Interviewer: The target is a DUF2922 domain-containing protein from Clostridium, or possibly one domain of it: MEYSLSLVFLNTIGSKSALTITDVKQSISADEVKALMNLIIEKDFFLTSKGSFVKPYSAQLVQREVTKFEVK

The starting binder is a nanobody of 118 residues: QVQLQESGGGLVQAGGSLRLSCAASGSTSGIIVTGWYRQAPGKEREFVAAINRYGRLEYADSVKGRFTISRDNAKNTVYLQMNSLKPEDTAVYYCAVYAYTEYWEDYWGQGTQVTVSS

Folding the sequences together gives this model.
Amino acid sequence: MEYSLSLVFLNTIGSKSALTITDVKQSISADEVKALMNLIIEKDFFLTSKGSFVKPYSAQLVQREVTKFEVK
Amino acid sequence: QVQLQESGGGLVQAGGSLRLSCAASGSTSGIIVTGWYRQAPGKEREFVAAINRYGRLEYADSVKGRFTISRDNAKNTVYLQMNSLKPEDTAVYYCAVYAYTEYWEDYWGQGTQVTVSS
């Protein structure tokens, strides 16, 4: 099982920008996600063509299961 | 908890200049981004310029090279210097702040009219 966060922010242009963080733990809490999003906005880590992030919009924990087949 | 007062709008001929001011009062320490937006009649509000608390500047492509955003921290005031004004710059200009203290909030001014005649 692989888990990732899909984080959506409002930006300065008034549209939405998505950020995916891979390899997160299944047990990540809402408080941890809020703190991460606040840190991302506060530190202004991401400049996009749509501008800086200005506040959180939504967050999702996404579960991915991969089955690999041996075909050699 | 943040109050915004815009000033500096008016009527100006094409090629002229105006300087808009946005004075913030109240709980201003939580402000992360201050921006200018504009809305012409019958159009959606659009982004013009912003400054974040670290001094990073952002401009819409339509105003780059003509408009300059700046901040005076001692006065809690953000300015928009508008040079080489064109009739398409005619709009109501709004100041907005995005702030975080215990939760995220945005605050908007009432707007100031800028009219650029040909």

Where do they meet?

Designer: The target's site includes helix residues N38, I41, E42 and K43, strand residues V54, K55 and P56, and loop residues such as T12, D44 and S52. Numbering runs sequentially along each chain, without an antibody scheme. Every structure here, and every gain or loss in binding, is computed rather than measured.

Interviewer: The binder's W104, in CDR3, hydrogen-bonds to the target's N38 and rests against N38, I41, K55 and P56. Does W104S give the target a stronger partner?

Designer: No, a weaker one is predicted, with no reliable pose. Serine is probably too small to cover that patch.

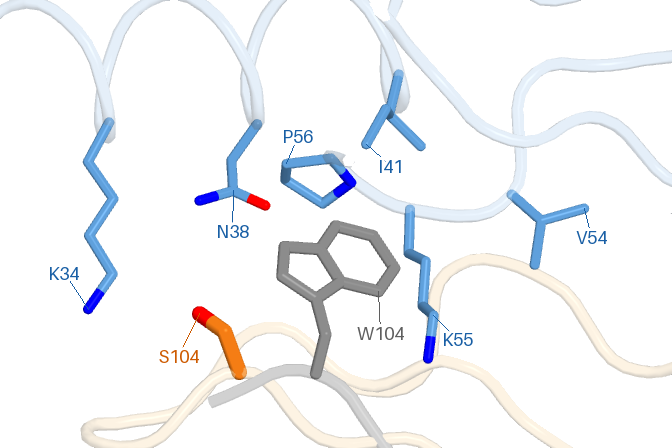
W104S near the target's N38, I41, K55 and P56, with the old side chain gray, the new one orange and target residues blue. Throughout, dashed lines are the polar contacts of just the one model drawn; the text counts only contacts that most of the models share.

Interviewer: In CDR2, R56 forms a salt bridge with the target's D44 and hydrogen-bonds to its backbone. Does R56P weaken or strengthen the association?

Designer: It weakens the predicted association, leaving the placement uncertain. Proline has neither a charge nor a hydrogen-bond donor, and may also distort the loop.

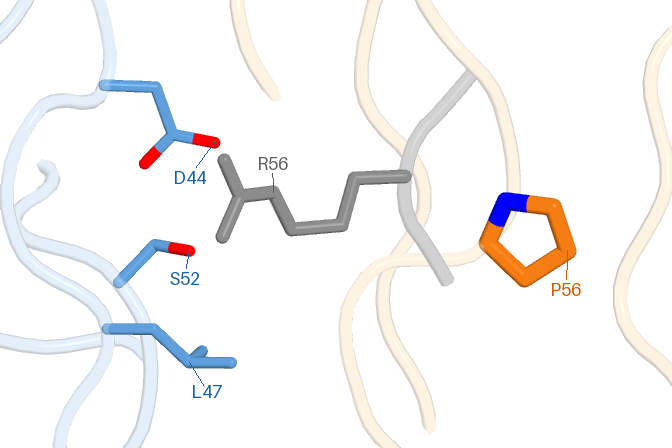
R56P, laid onto the parent's pose, near the target's D44, L47 and S52.

Interviewer: R53, in the same loop, pairs with the target's E42. With R53Y, is binding tightened or loosened?

Designer: Loosened, by the look of the prediction, and no dependable pose emerges. Neutral tyrosine cannot keep the salt bridge, which may be the cost.

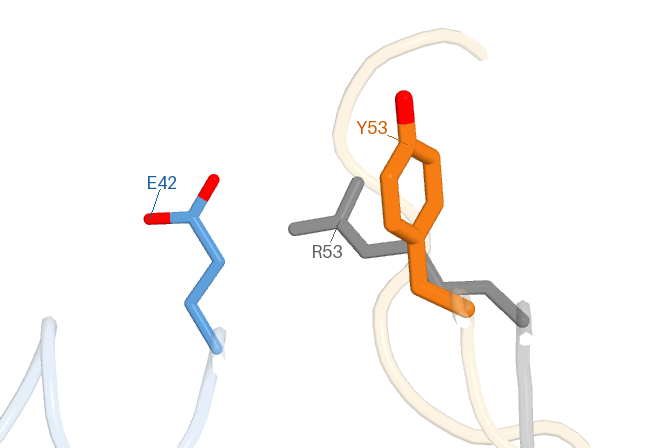
R53Y beside the target's E42.

Interviewer: The binder's Y54 lies against the target's E42 and K43 and hydrogen-bonds to the E42 backbone. Does Y54E make a stronger partner?

Designer: No, a weaker one by computation, without a trustworthy pose. Glutamate gives up the ring and brings negative charge near E42, plausibly outweighing any attraction to K43.

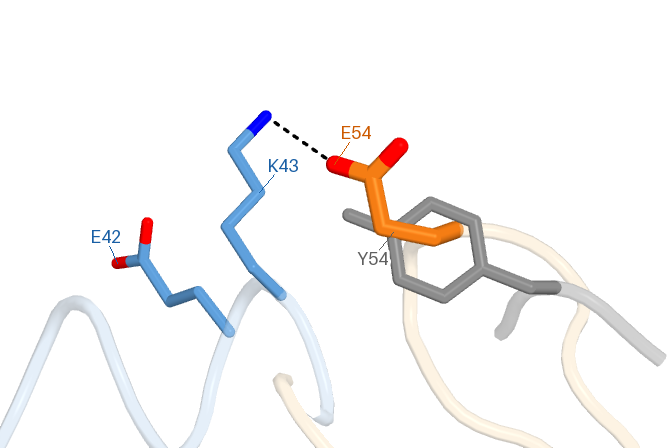
Y54E beside the target's E42 and K43.

Interviewer: In CDR1, V33 touches the target's V54. Does V33Y weaken or strengthen the association?

Designer: It is predicted to weaken it, and the binder finds no convincing position. An aromatic ring may be too bulky here.

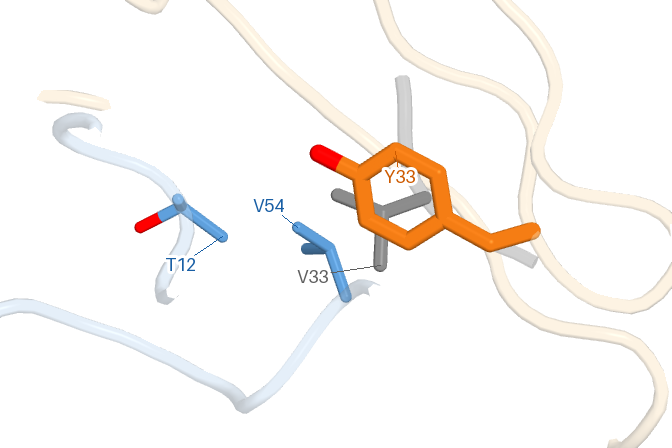
V33Y near the target's T12 and V54.

Interviewer: With V33L replacing that same valine, is binding tightened or loosened?

Designer: Tightened, according to the prediction. Leucine keeps the contact with the target's V54 and also reaches T12, so a little extra aliphatic length seems to suit the space. V33L joins the parent sequence, the best design so far, on which each new variant is built.

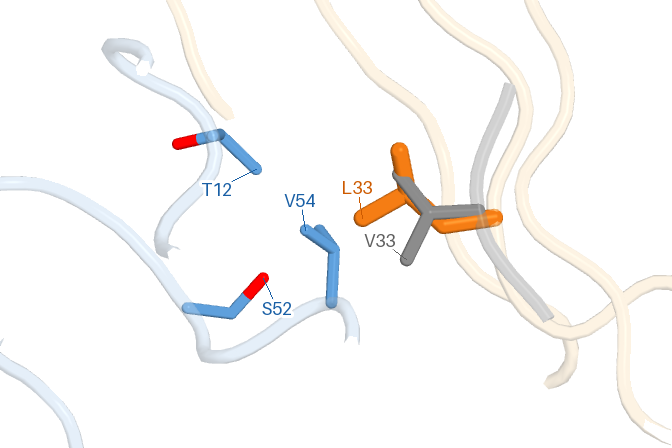
V33L among the target's T12, S52 and V54.

Interviewer: D106, in CDR3, forms a salt bridge with the target's K55. Does D106G offer a stronger partner than the parent sequence?

Designer: No, a far weaker one is expected, with no reliable pose. Glycine removes the charge facing K55 and may make the loop floppier.

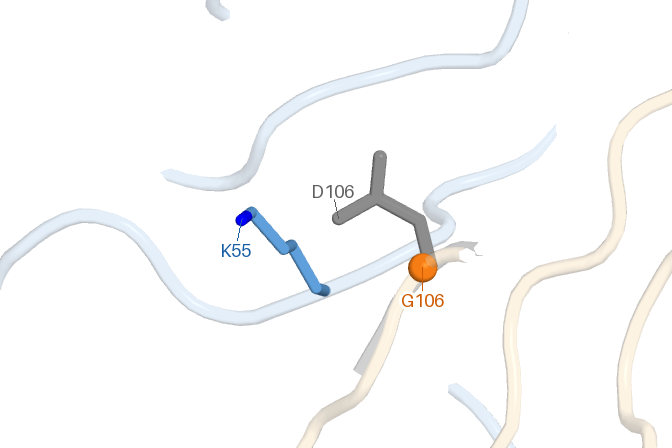
D106G beside the target's K55.

Interviewer: Y100, also in CDR3, leans on the target's N38 and hydrogen-bonds to it. Does Y100R weaken or strengthen the association?

Designer: It strengthens the modelled association. Arginine loses the hydrogen bond but still lies against N38, and adds a salt bridge with the target's E42, the likely source of the gain. Nearby, the binder's R53 bonds to the E42 backbone, W104 replaces Y54 in packing against E42, and Y98 reaches K55. Y100R is carried forward.

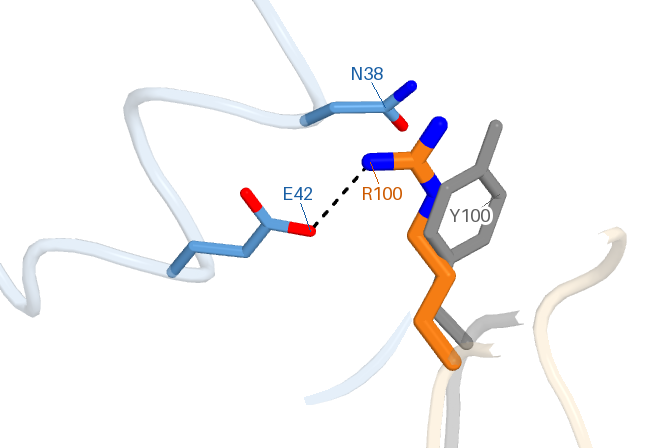
Y100R beside the target's N38 and E42.

Interviewer: I32, in CDR1, only grazes the target's I41, F53 and V54. With I32Y, is binding tightened or loosened?

Designer: Loosened, the prediction suggests. Tyrosine settles against I41 and V54 and hydrogen-bonds to the V54 backbone. But the binder's L33 loses V54, and W104 loses E42 and K55, so the ring seems to gain its contacts at its neighbours' expense.

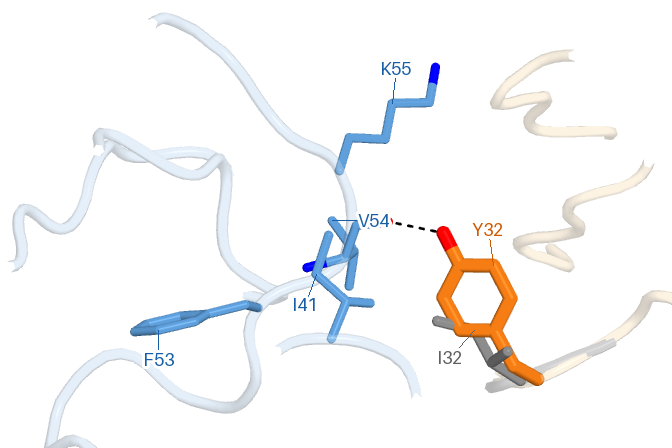
I32Y among the target's I41, F53, V54 and K55.

Interviewer: L33 sits against the target's T12 and V54. Does L33Q make a stronger partner?

Designer: No, a much weaker one is predicted. Glutamine keeps both contacts and hydrogen-bonds to T12, yet the binder's framework residue E58 loses its hydrogen bonds to T12 and S52. The new amide may be disrupting a more valuable polar network.

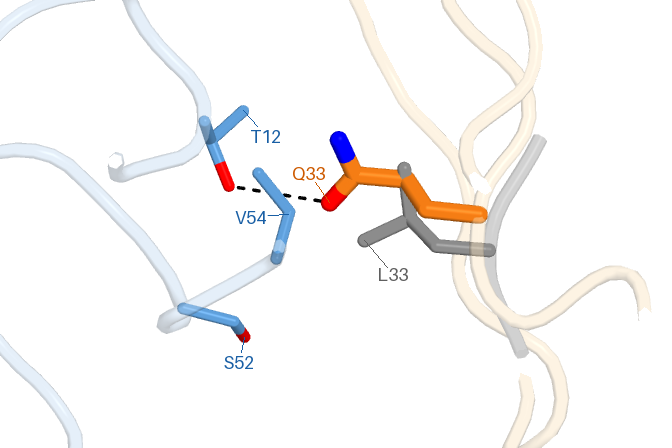
L33Q among the target's T12, S52 and V54.

Interviewer: Y98, in CDR3, lies across the target's V54 and K55. Does Y98I weaken or strengthen the association?

Designer: It greatly weakens the computed association, and no pose is dependable. Isoleucine is hydrophobic, but probably lacks the ring's reach and flat face.

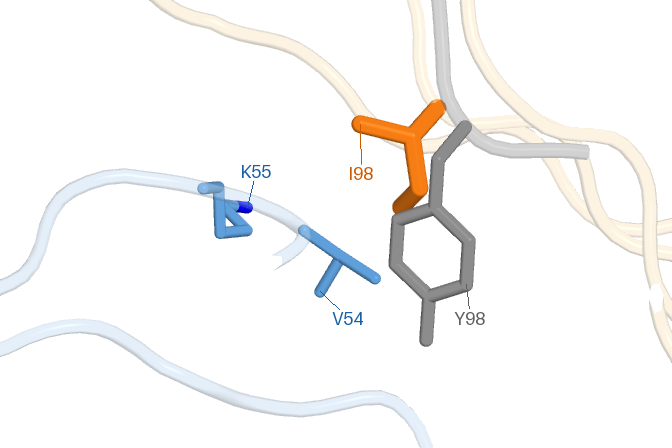
Y98I beside the target's V54 and K55.

Interviewer: Back at L33, which touches the target's T12 and V54, is binding tightened or loosened by L33F?

Designer: Sharply loosened, going by the prediction. Phenylalanine touches the same residues, so the contacts don't explain it. Together with V33Y, it suggests that a rigid ring fits poorly here.

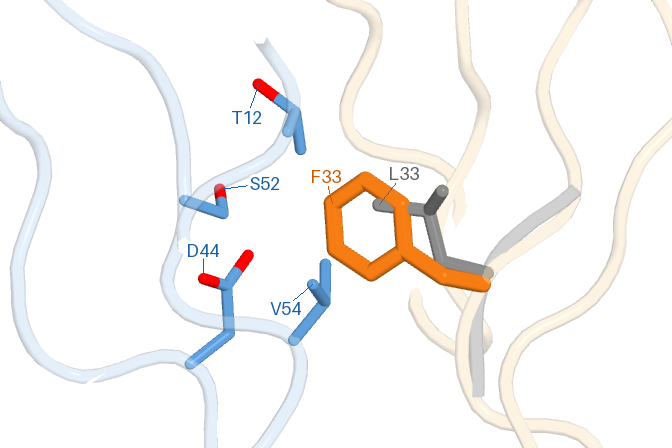
L33F among the target's T12, D44, S52 and V54.

Interviewer: Does Y98D, replacing the ring on the target's V54 and K55 with an acid, give a stronger partner?

Designer: No, a far weaker one in the modelling, with the placement unresolved. Aspartate could in principle attract K55, but it is short and presumably a poor neighbour for nonpolar V54.

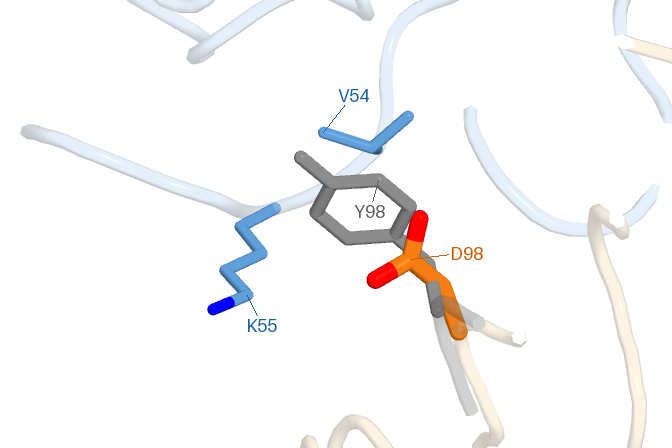
Y98D beside the target's V54 and K55.

Interviewer: D106 still pairs with the target's K55, and the parent sequence now includes Y100R. Does D106G weaken or strengthen the association in this setting?

Designer: It again weakens the predicted association severely, with no credible pose. The salt bridge added by R100 apparently cannot make up for the change.

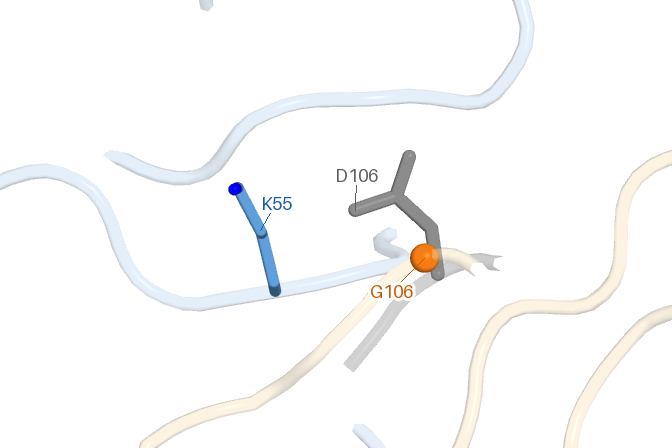
D106G, in the Y100R background, beside the target's K55.

Interviewer: With D106Y, which puts a ring in place of that salt bridge, is binding tightened or loosened?

Designer: Greatly loosened, the computation indicates, and the pose is uncertain. Both a tiny and a large neutral residue fare badly, which points to the negative charge as what matters.

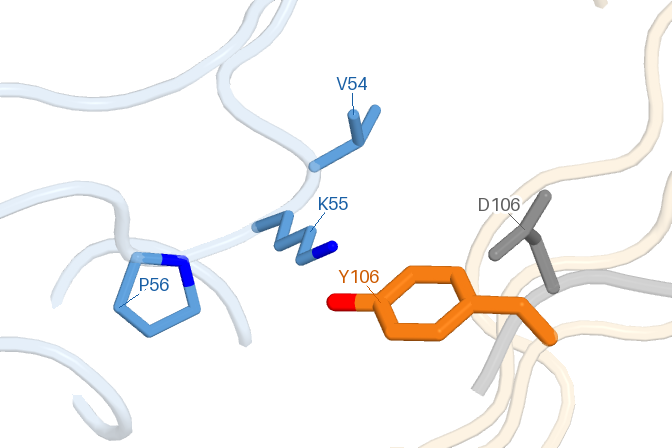
D106Y near the target's V54, K55 and P56.

Interviewer: Does Y98N, a neutral polar replacement for the tyrosine on the target's V54 and K55, make a stronger partner?

Designer: No, a much weaker one is expected, again without a reliable pose. Aliphatic, acidic and amide replacements all lose heavily, so the tyrosine's broad surface is probably what counts.

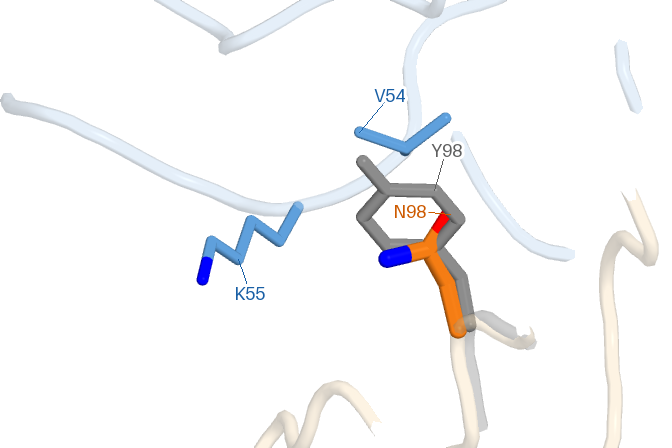
Y98N beside the target's V54 and K55.

Interviewer: N52, in CDR2, hydrogen-bonds to the target's D44. Does N52R weaken or strengthen the association?

Designer: It strengthens it in the prediction. Arginine forms a salt bridge with D44, lies against D44 and S52, and hydrogen-bonds to S52 and the backbones of I41 and F53. Its length and charge seem well matched to this oxygen-rich spot. The gain comes even though the binder's L33 loses T12 and V54, and R53 loses its bond to the E42 backbone. N52R enters the parent sequence.

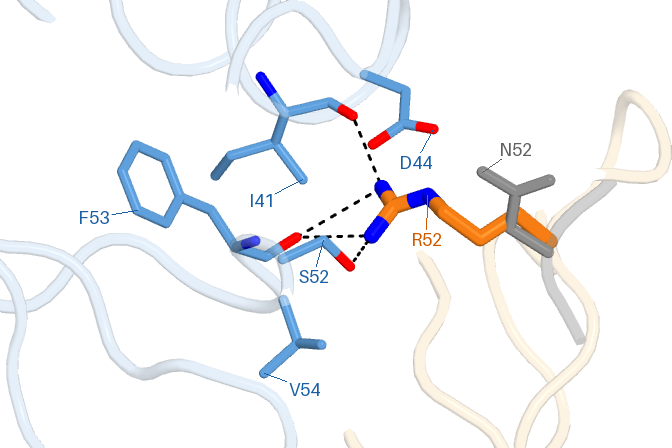
N52R among the target's I41, D44, S52, F53 and V54.

Interviewer: W104 now covers the target's N38, I41, E42, K55 and P56, and still hydrogen-bonds to N38. With W104D, is binding tightened or loosened?

Designer: Heavily loosened, as modelled. Aspartate finds a salt bridge with the target's K34 but gives up all of the tryptophan's contacts. As with serine, a small side chain seems unable to replace that broad packing.

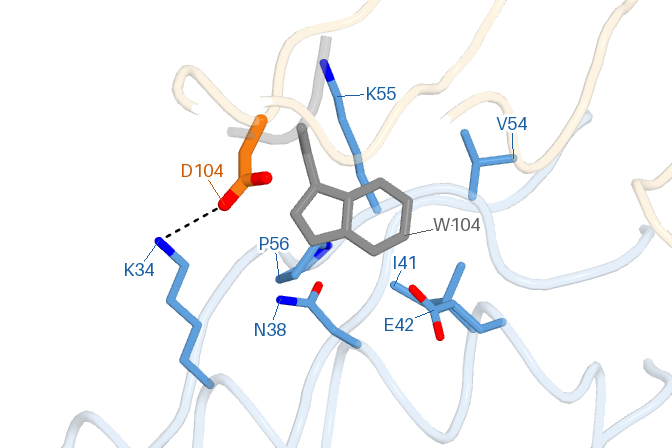
W104D near the target's K34, N38, I41, E42, K55 and P56.

Interviewer: Which design comes out best overall?

Designer: The one carrying V33L, N52R and Y100R. It has a confidently modelled interface and is predicted to bind far better than the starting nanobody.

Its sequence is: QVQLQESGGGLVQAGGSLRLSCAASGSTSGIILTGWYRQAPGKEREFVAAIRRYGRLEYADSVKGRFTISRDNAKNTVYLQMNSLKPEDTAVYYCAVYARTEYWEDYWGQGTQVTVSS

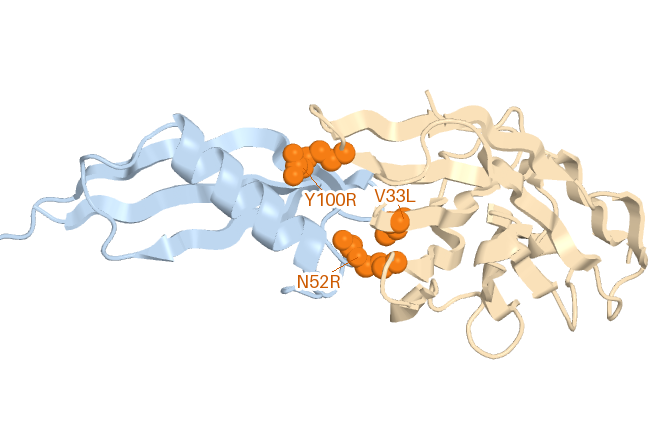
The final complex, with the target pale blue, the binder pale orange and the side chains that differ from the start as orange spheres.

Interviewer: What does this target want from a binder?

Designer: The predictions favor matched charges alongside broad aromatic packing. Arginines at binder positions 52 and 56 face the target's D44 and S52, an arginine at 100 faces E42, and an aspartate at 106 faces K55. Tryptophan at 104 covers the patch from N38 to P56, and tyrosine at 98 lies on V54 and K55. In the framework, Y37, F47 and E58 hold the target's T12, with E58 also bonding to S52, although no substitution tests them.

Leucine is the favored residue tried at 33, and R53 and Y54 fare better than their replacements, though none of these is among the final design's contacts. The predictions argue against rings at 32 or 33, glutamine at 33, shrinking the aromatics at 98 or 104, and removing the charge at 56 or 106. They also warn against judging a substitution by its new hydrogen bond or salt bridge alone, since the contacts it displaces can matter more.